# Editing a minibinder against a DRTGG domain-containing protein

The target, from a *Paracholeplasma* DRTGG domain-containing protein: MAYLSTLLHNEQYQRLTGTEDSSFKGVFATDLLSTAIKHMRPDHILITLICSQSTLNVMSMLDLQIVILTQDALLTDAFIEKAKEAQITVIKTTYLTHEVIQDLVLRGLL

The starting binder, 81 residues long: SEEQEKEALIELLQLFVNYFNEFLRNASKASKEEIAYEMKAIKNVIKFIEKALIQYRDDKYEVARLEKRKNKLKSILKGLS

Backbone model:
């Protein structure tokens, strides 16, 4: 079990929504909604480059709380407001997916 | 756009329907705990559809498409019960 505050010590991550120091037990990386439906669990962080309304909708339907958006995603105010309404924590990073995984493994957060 | 969001929502709901149909077809291989987990997930998706029905209540075409998926999910839920 790890905490967002520890994850966020690395400056490559920027928290855009939420203020709670939530915990997580793991991560799952996918850009395919069908894969997320099959494999995601509520205490895991979703890692994806897809910053669409569909990402937020699938998260709401699966009771997911935290998403890391990779590759310096360009986010609209509408996306951010909808994430706040759904109580979804959005974290943005310049990292590619494998770089997020490597960082978290090296820091002992996985 | 709002029209793109409506289409994307229906596509996402269809992915859930397809997944839950496949789970139902293989449910004899699932534990009671797995069945209970998936039934809860179906109920969560149905709740999401109910909110969408309120949001889009004036769009007859969208309401019909949402109701269709809701009814399919309710049927799957009954089959798992």
């Amino acid at each position: 079990m790890a905490y967002l505050s520890t994850l966020l010590h690395n400056e490559q991550y920027q928290r855009l929504t939420g203020t709670e120091d939530s915990s997580f037990k793991g991560v799952f990386a996918t850009d395919l909604l069908s894969t997320a439906i099959k494999h995601m669990r509520p205490d895991h962080i979703l890692i994806t480059l897809i910053c669409s309304q569909s990402t937020l909708n699938v998260m709401s339907m699966l009771d997911l709380q935290i998403v890391i958006l990779t590759q310096d995603a360009l986010l609209t105010d509408a996306f951010i407001e909808k994430a706040k309404e759904a109580q979804i924590t959005v974290i943005k990073t310049t990292y590619l997916t494998h770089e997020v995984i490597q960082d978290l493994v090296l820091r002992g957060l996985l | 756009s709002e029209e793109q969001e409506k289409e994307a929502l229906i596509e996402l709901l269809q992915l859930f329907v397809n997944y839950f149909n496949e789970f139902l077809r293989n449910a004899s291989k699932a534990s009671k705990e797995e069945i209970a987990y998936e039934m809860k997930a179906i109920k969560n998706v149905i709740k999401f559809i109910e909110k969408a029905l309120i949001q889009y209540r004036d769009d007859k075409y969208e309401v019909a498409r949402l109701e269709k998926r809701k009814n399919k999910l309710k049927s799957i839920l009954k089959g798992l019960s």

The site is mostly helical. The target's hydrophobic Leu33, Ile37, Val58, Met61 and Leu62 lie among polar residues such as Lys38, Ser54, Asn57, Ser60 and Asp63. The binder meets this surface with its first two helices.

All structures and outcomes here come from computation, not from laboratory measurement. Every edit is to the binder, and each variant is compared with the parent sequence, the best design up to that point.

## Leucine 9 to methionine, phenylalanine 16 to tryptophan

What do these two edits in helix 1 do? They are predicted to impair binding severely. In the parent sequence, Leu9 grazes the target's Asn57 and Met61, while Phe16 rests against its Ile37, Val58, Met61 and Leu62. The variant cannot be placed reliably on the target. Tryptophan may be too bulky for that hydrophobic patch, though the methionine could also contribute.

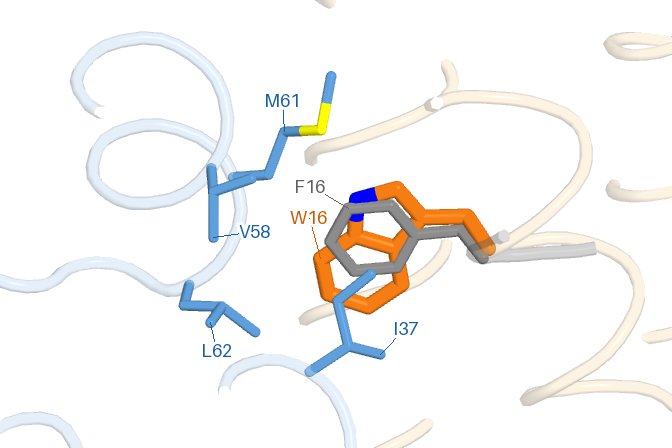
Phenylalanine 16 to tryptophan, with the old side chain gray, the new one orange, and target residues Ile37, Val58, Met61 and Leu62 blue. Here and below, any dashes link polar atoms that lie close in one sampled model; the text counts only contacts that most of the models share.

## Tyrosine 37 to valine, phenylalanine 48 to histidine

How does helix 2 fare with these smaller side chains? Predicted binding is improved. Val37 touches the target's Arg41, as tyrosine did, and His48 keeps the target's Ser60 and Met61 but releases Asn57.

Elsewhere, binder Glu38 gains a salt bridge to target Arg41, and binder Asn44 gains hydrogen bonds to the backbone of target Ser60 and Met61. These may outweigh a lost salt bridge between binder Glu5 and target Lys82. Both edits are carried forward.

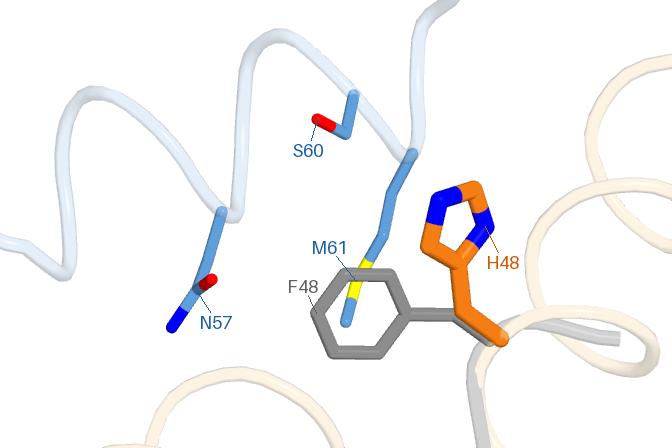
Phenylalanine 48 to histidine, beside target Asn57, Ser60 and Met61.

## Lysine 43 to isoleucine, glutamate 50 to arginine

What follows from removing one charge in helix 2 and reversing another? Predicted binding drops sharply. Neither original residue is in sustained contact with the target, and the variant yields no dependable bound structure, so the contacts do not explain the loss.

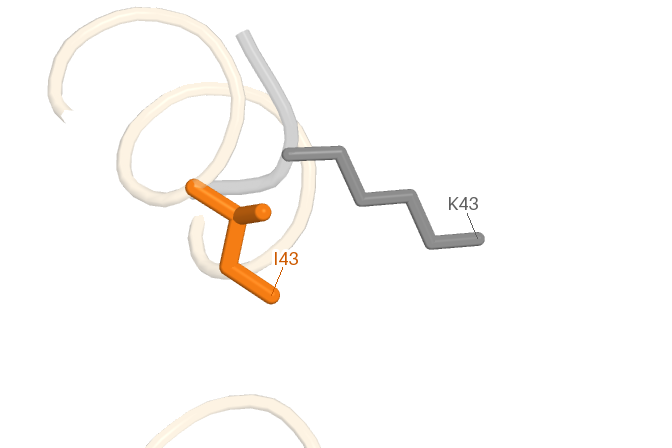
Lysine 43 to isoleucine, overlaid on the parent sequence's pose, with no target residue near enough to draw.

## Asparagine 44 to tyrosine, histidine 48 to asparagine

What happens with these edits, a turn apart in helix 2? The pair is predicted to diminish binding greatly. Binder Asn44 ordinarily hydrogen-bonds to target Asp63 and the backbone of Ser60 and Met61, the same two residues that binder His48 leans on. The variant's placement is uncertain. Tyrosine probably cannot reproduce the small amide's bonds, and asparagine offers less packing surface than a ring.

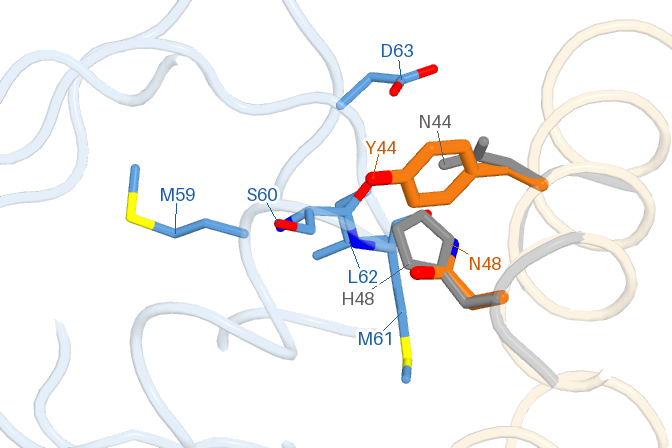
Asparagine 44 to tyrosine and histidine 48 to asparagine, overlaid on the parent sequence's pose near target Met59 through Asp63.

## Alanine 41 to arginine, histidine 48 to phenylalanine

How does helix 2 respond to a new arginine and a restored phenylalanine? Together they are predicted to boost binding. Ala41 only brushes the target's Arg41 and Met61, whereas the binder's long Arg41 hydrogen-bonds to the backbone of target Ile37. Phe48 again covers target Asn57 along with Ser60 and Met61.

Either gain could explain the result, which comes despite losing the salt bridge from binder Glu38 to target Arg41. Both edits enter the parent sequence.

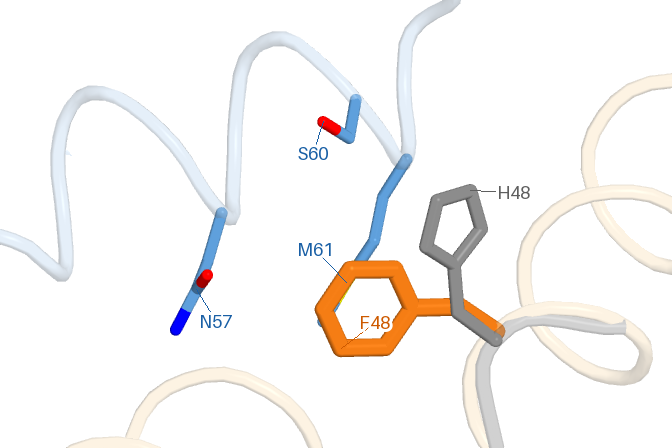
Histidine 48 to phenylalanine, with target Asn57, Ser60 and Met61.

## Leucine 13 to valine, arginine 41 to tyrosine

What comes of shortening a side chain in helix 1 and adding a ring to helix 2? Predicted binding is much reduced. Val13 loses leucine's hold on target Met61, and Tyr41 lies against target Leu62 instead of bonding to the Ile37 backbone. Binder Leu12 also leaves target Leu33. New contacts, from binder Lys40 to target Asp63 and binder Asn44 to target Met61, apparently cannot compensate.

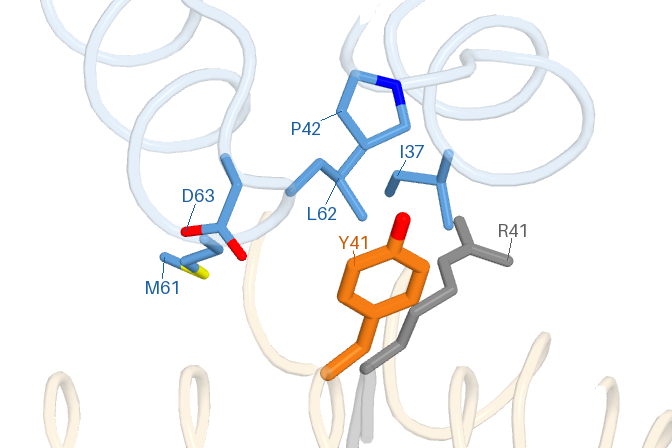
Arginine 41 to tyrosine, among target Ile37, Pro42, Met61, Leu62 and Asp63.

## Glutamate 5 to asparagine, valine 45 to phenylalanine

Do an amide in helix 1 and a ring in helix 2 help or hurt? They are predicted to impair binding heavily. In the parent sequence, Glu5 skims the target's Gln53 and Lys82, and Val45 sits against its Met61. No reliable complex emerges for the variant. Phenylalanine crowding Met61 is a plausible cause, but the edits are not tested separately.

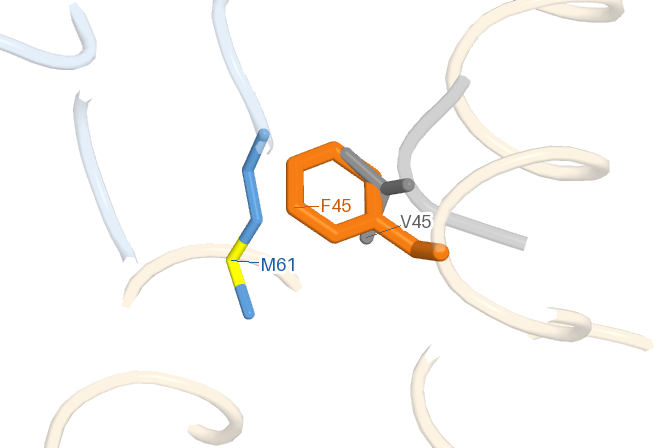
Valine 45 to phenylalanine, next to target Met61.

## Valine 37 to phenylalanine, valine 45 to leucine

What if both these valines in helix 2 grow? Predicted binding is reduced. Phe37 reaches target Arg41, which Val37 no longer touches consistently in the parent sequence, and Leu45 keeps valine's contact with target Met61. The contacts offer no clear cause, although the larger side chains may fit less comfortably.

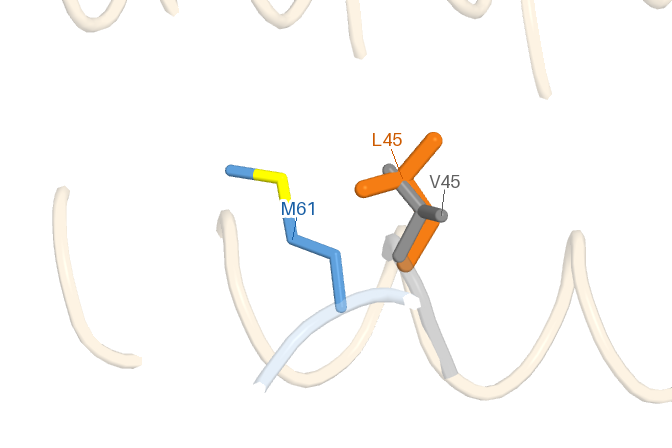
Valine 45 to leucine, next to target Met61.

## Lysine 29 to glycine, arginine 57 to lysine

What is the effect of these edits in helix 1 and a loop? Predicted binding is essentially unchanged. Neither position engages the target steadily before or after, which may explain the tolerance. The parent sequence stays as it is.

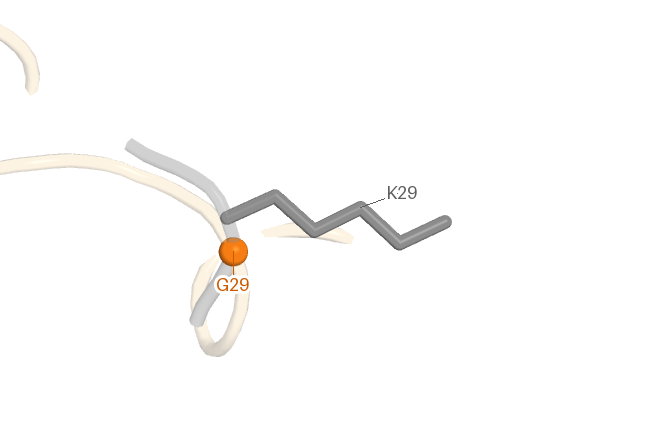
Lysine 29 to glycine, with no target residue close enough to show.

## Leucine 15 to isoleucine, arginine 41 to methionine

How does the binder fare with isoleucine in helix 1 and methionine in helix 2? It suffers a large loss of predicted binding. Ile15 settles against target Ser34 and Ile37, which leucine only grazes. Met41 meets target Leu62, but its side chain cannot donate arginine's hydrogen bond to the Ile37 backbone. Losing that bond may cost more than the added packing returns.

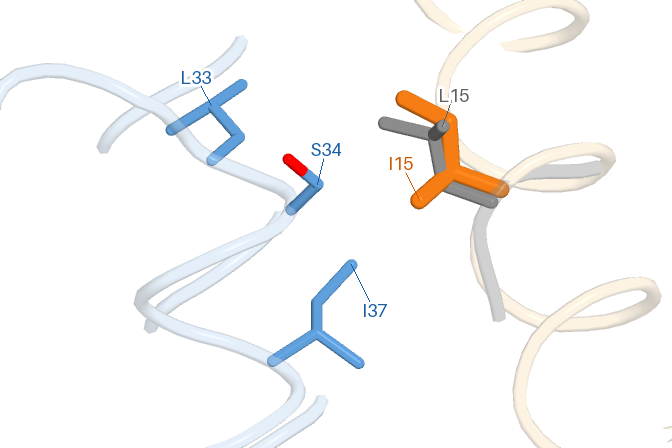
Leucine 15 to isoleucine, beside target Leu33, Ser34 and Ile37.

## Glutamate 5 to alanine, phenylalanine 48 to leucine

What does trimming a side chain in each of the two helices do? It is predicted to diminish binding strongly. Ala5 gives up a faint contact with target Gln53 and Lys82. Leu48 retains target Ser60 and Met61 but misses Asn57, suggesting that a broad ring covers this stretch better, though the alanine may share responsibility.

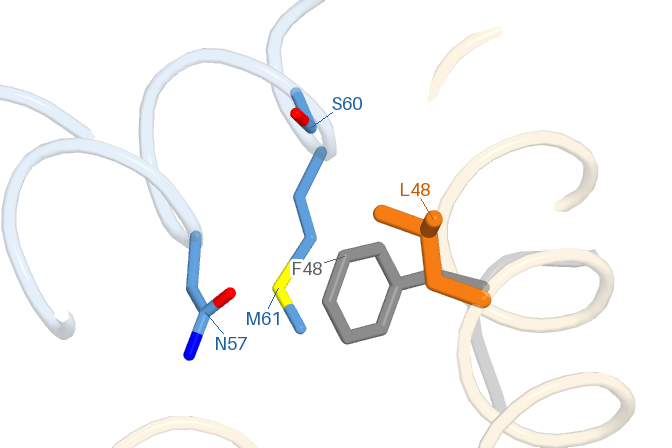
Phenylalanine 48 to leucine, with target Asn57, Ser60 and Met61.

## Leucine 12 to valine, tyrosine 19 to glutamate

Where do a shorter side chain and a new acid in helix 1 leave the design? Predicted binding falls steeply. Val12 keeps the target's Asn57, Val58 and Met61 but trades Leu33 for Ser54. Glu19 still lies against target Ile37 and Lys38, although a carboxylate probably suits isoleucine less well than a ring does. Meanwhile, binder Leu15 gains target Ile37 and binder Phe48 loses target Asn57.

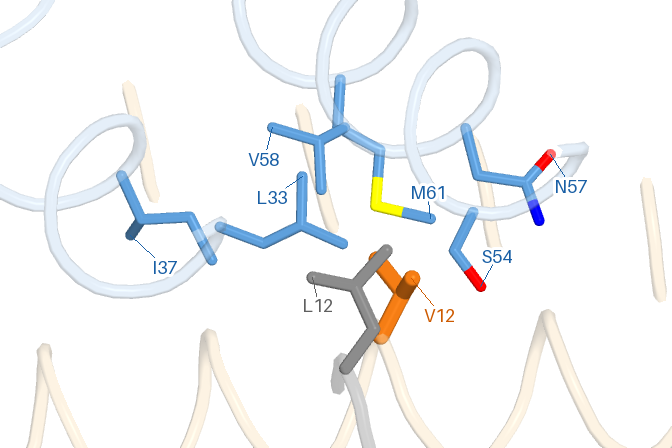
Leucine 12 to valine, among target Leu33, Ile37, Ser54, Asn57, Val58 and Met61.

## Alanine 8 to glycine, leucine 12 to methionine

How does helix 1 take glycine and methionine? The combination is predicted to impair binding greatly. Gly8 loses a light touch on target Ser54, and Met12 holds target Val58 and Met61 without Leu33 or Asn57.

Binder Leu13, Arg41 and Phe48 also lose their respective links to target Met61, Ile37 and Ser60, while new contacts form around target Met61, Leu62 and Asp63. The interface seems to shift, perhaps because glycine loosens the helix or methionine fits differently.

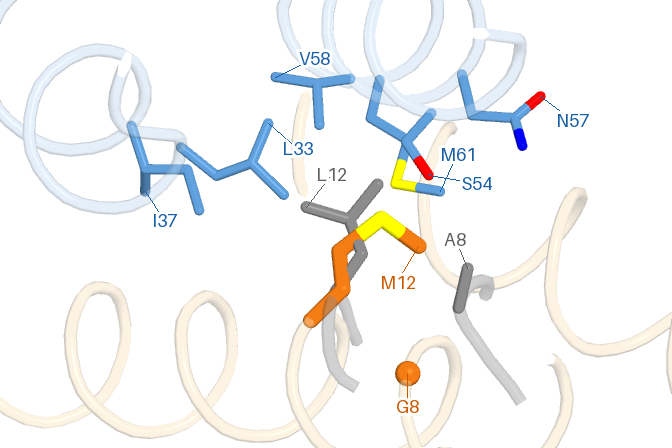
Leucine 12 to methionine and alanine 8 to glycine, with target residues including Leu33, Ser54, Val58 and Met61.

## Glutamate 5 to aspartate, leucine 12 to glutamine

What about a shorter acid and a polar amide in helix 1? These edits are predicted to diminish binding. Asp5 turns a faint contact with target Lys82 into a salt bridge, and binder Leu15 gains target Ile37. Gln12 hydrogen-bonds to target Ser54 and Asn57 and keeps Val58, but releases Leu33 and Met61. The polar gains appear not to repay the lost hydrophobic packing.

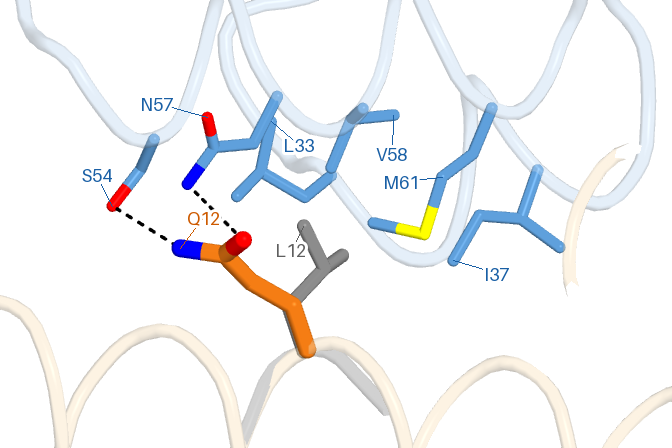
Leucine 12 to glutamine, among target Leu33, Ile37, Ser54, Asn57, Val58 and Met61.

## Leucine 12 to glutamate, phenylalanine 48 to tryptophan

What results from an acid in helix 1 and a larger ring in helix 2? Predicted binding is reduced. Like glutamine, Glu12 hydrogen-bonds to target Ser54 and Asn57 while losing Leu33 and Met61, and binder Leu15 again picks up target Ile37. Trp48 keeps phenylalanine's partners, so position 12 is the likelier cause, though not a proven one.

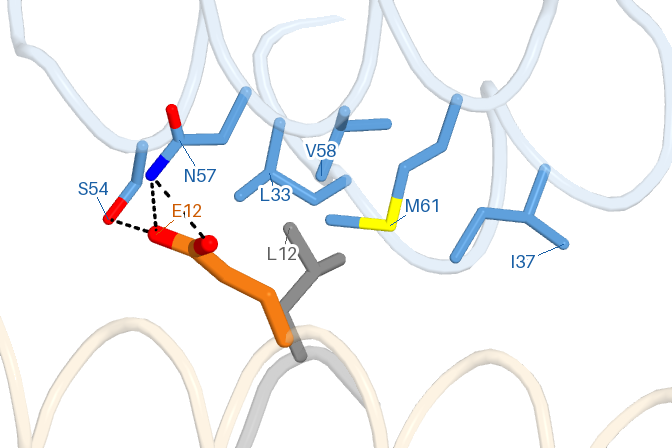
Leucine 12 to glutamate, among target Leu33, Ile37, Ser54, Asn57, Val58 and Met61.

## Alanine 8 to lysine, leucine 13 to lysine

How do two more lysines in helix 1 affect the design? They are predicted to impair binding severely. In the parent sequence, Ala8 just reaches target Ser54 and Leu13 rests on target Met61. The variant has no trustworthy bound arrangement. Long, charged side chains may crowd the first spot and suit the hydrophobic second one poorly.

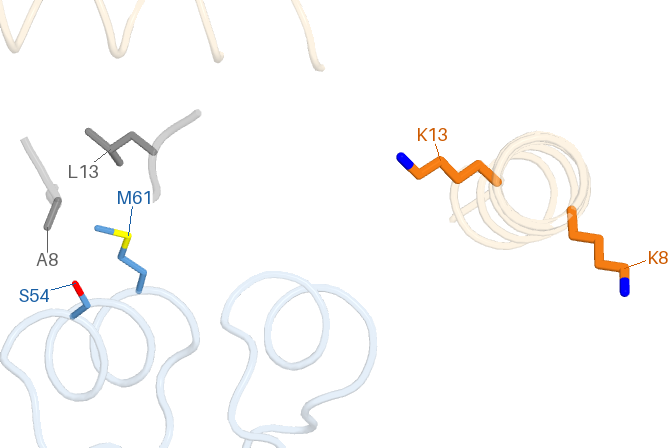
Alanine 8 to lysine and leucine 13 to lysine, overlaid on the parent sequence's pose near target Ser54 and Met61.

## The resulting design

The best design overall is: SEEQEKEALIELLQLFVNYFNEFLRNASKASKEEIAVEMKRIKNVIKFIEKALIQYRDDKYEVARLEKRKNKLKSILKGLS

It differs from the start by tyrosine 37 to valine and alanine 41 to arginine, since position 48 returns to phenylalanine. Its predicted binding is greatly improved over the start, and its interface is modelled with confidence.

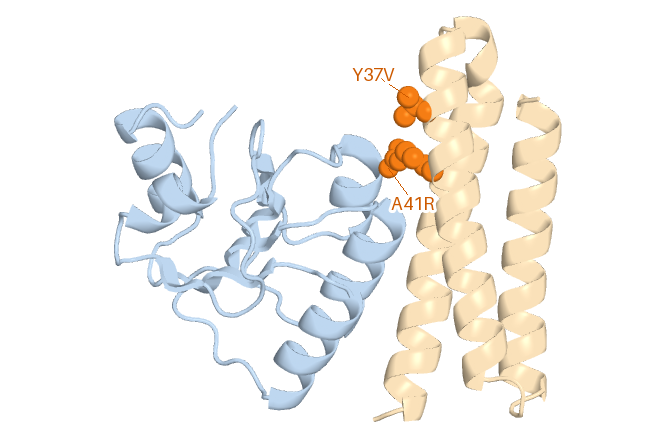
The final complex, with the target pale blue, the binder pale orange, and side chains that differ from the start as orange spheres.

## What this target wants from a binder

The predictions favor hydrophobic side chains of matching size around the target's Met61. In binder helix 1, these are Leu12, spanning target Leu33, Asn57, Val58 and Met61; Leu13, on Met61; and Phe16, on the patch of Ile37, Val58, Met61 and Leu62. The binder's aromatic Tyr19 extends the interface over target Ile37 and Lys38.

In helix 2, they favor valine at 37 together with a long hydrogen-bond donor, arginine, at 41 to reach the target's Ile37 backbone. A compact valine at 45 meets target Met61, and phenylalanine at 48 covers Asn57, Ser60 and Met61, although histidine there also appears in a variant with improved predicted binding.

Because the edits come in pairs, these preferences are inferences. The predictions argue against shortening the binder's Leu12 or Leu13, trading their packing for polar groups, enlarging positions 16 or 45, and giving up the backbone bond at 41. Even residues without a steady target contact, such as binder Lys43 and Glu50, cannot be assumed free to change.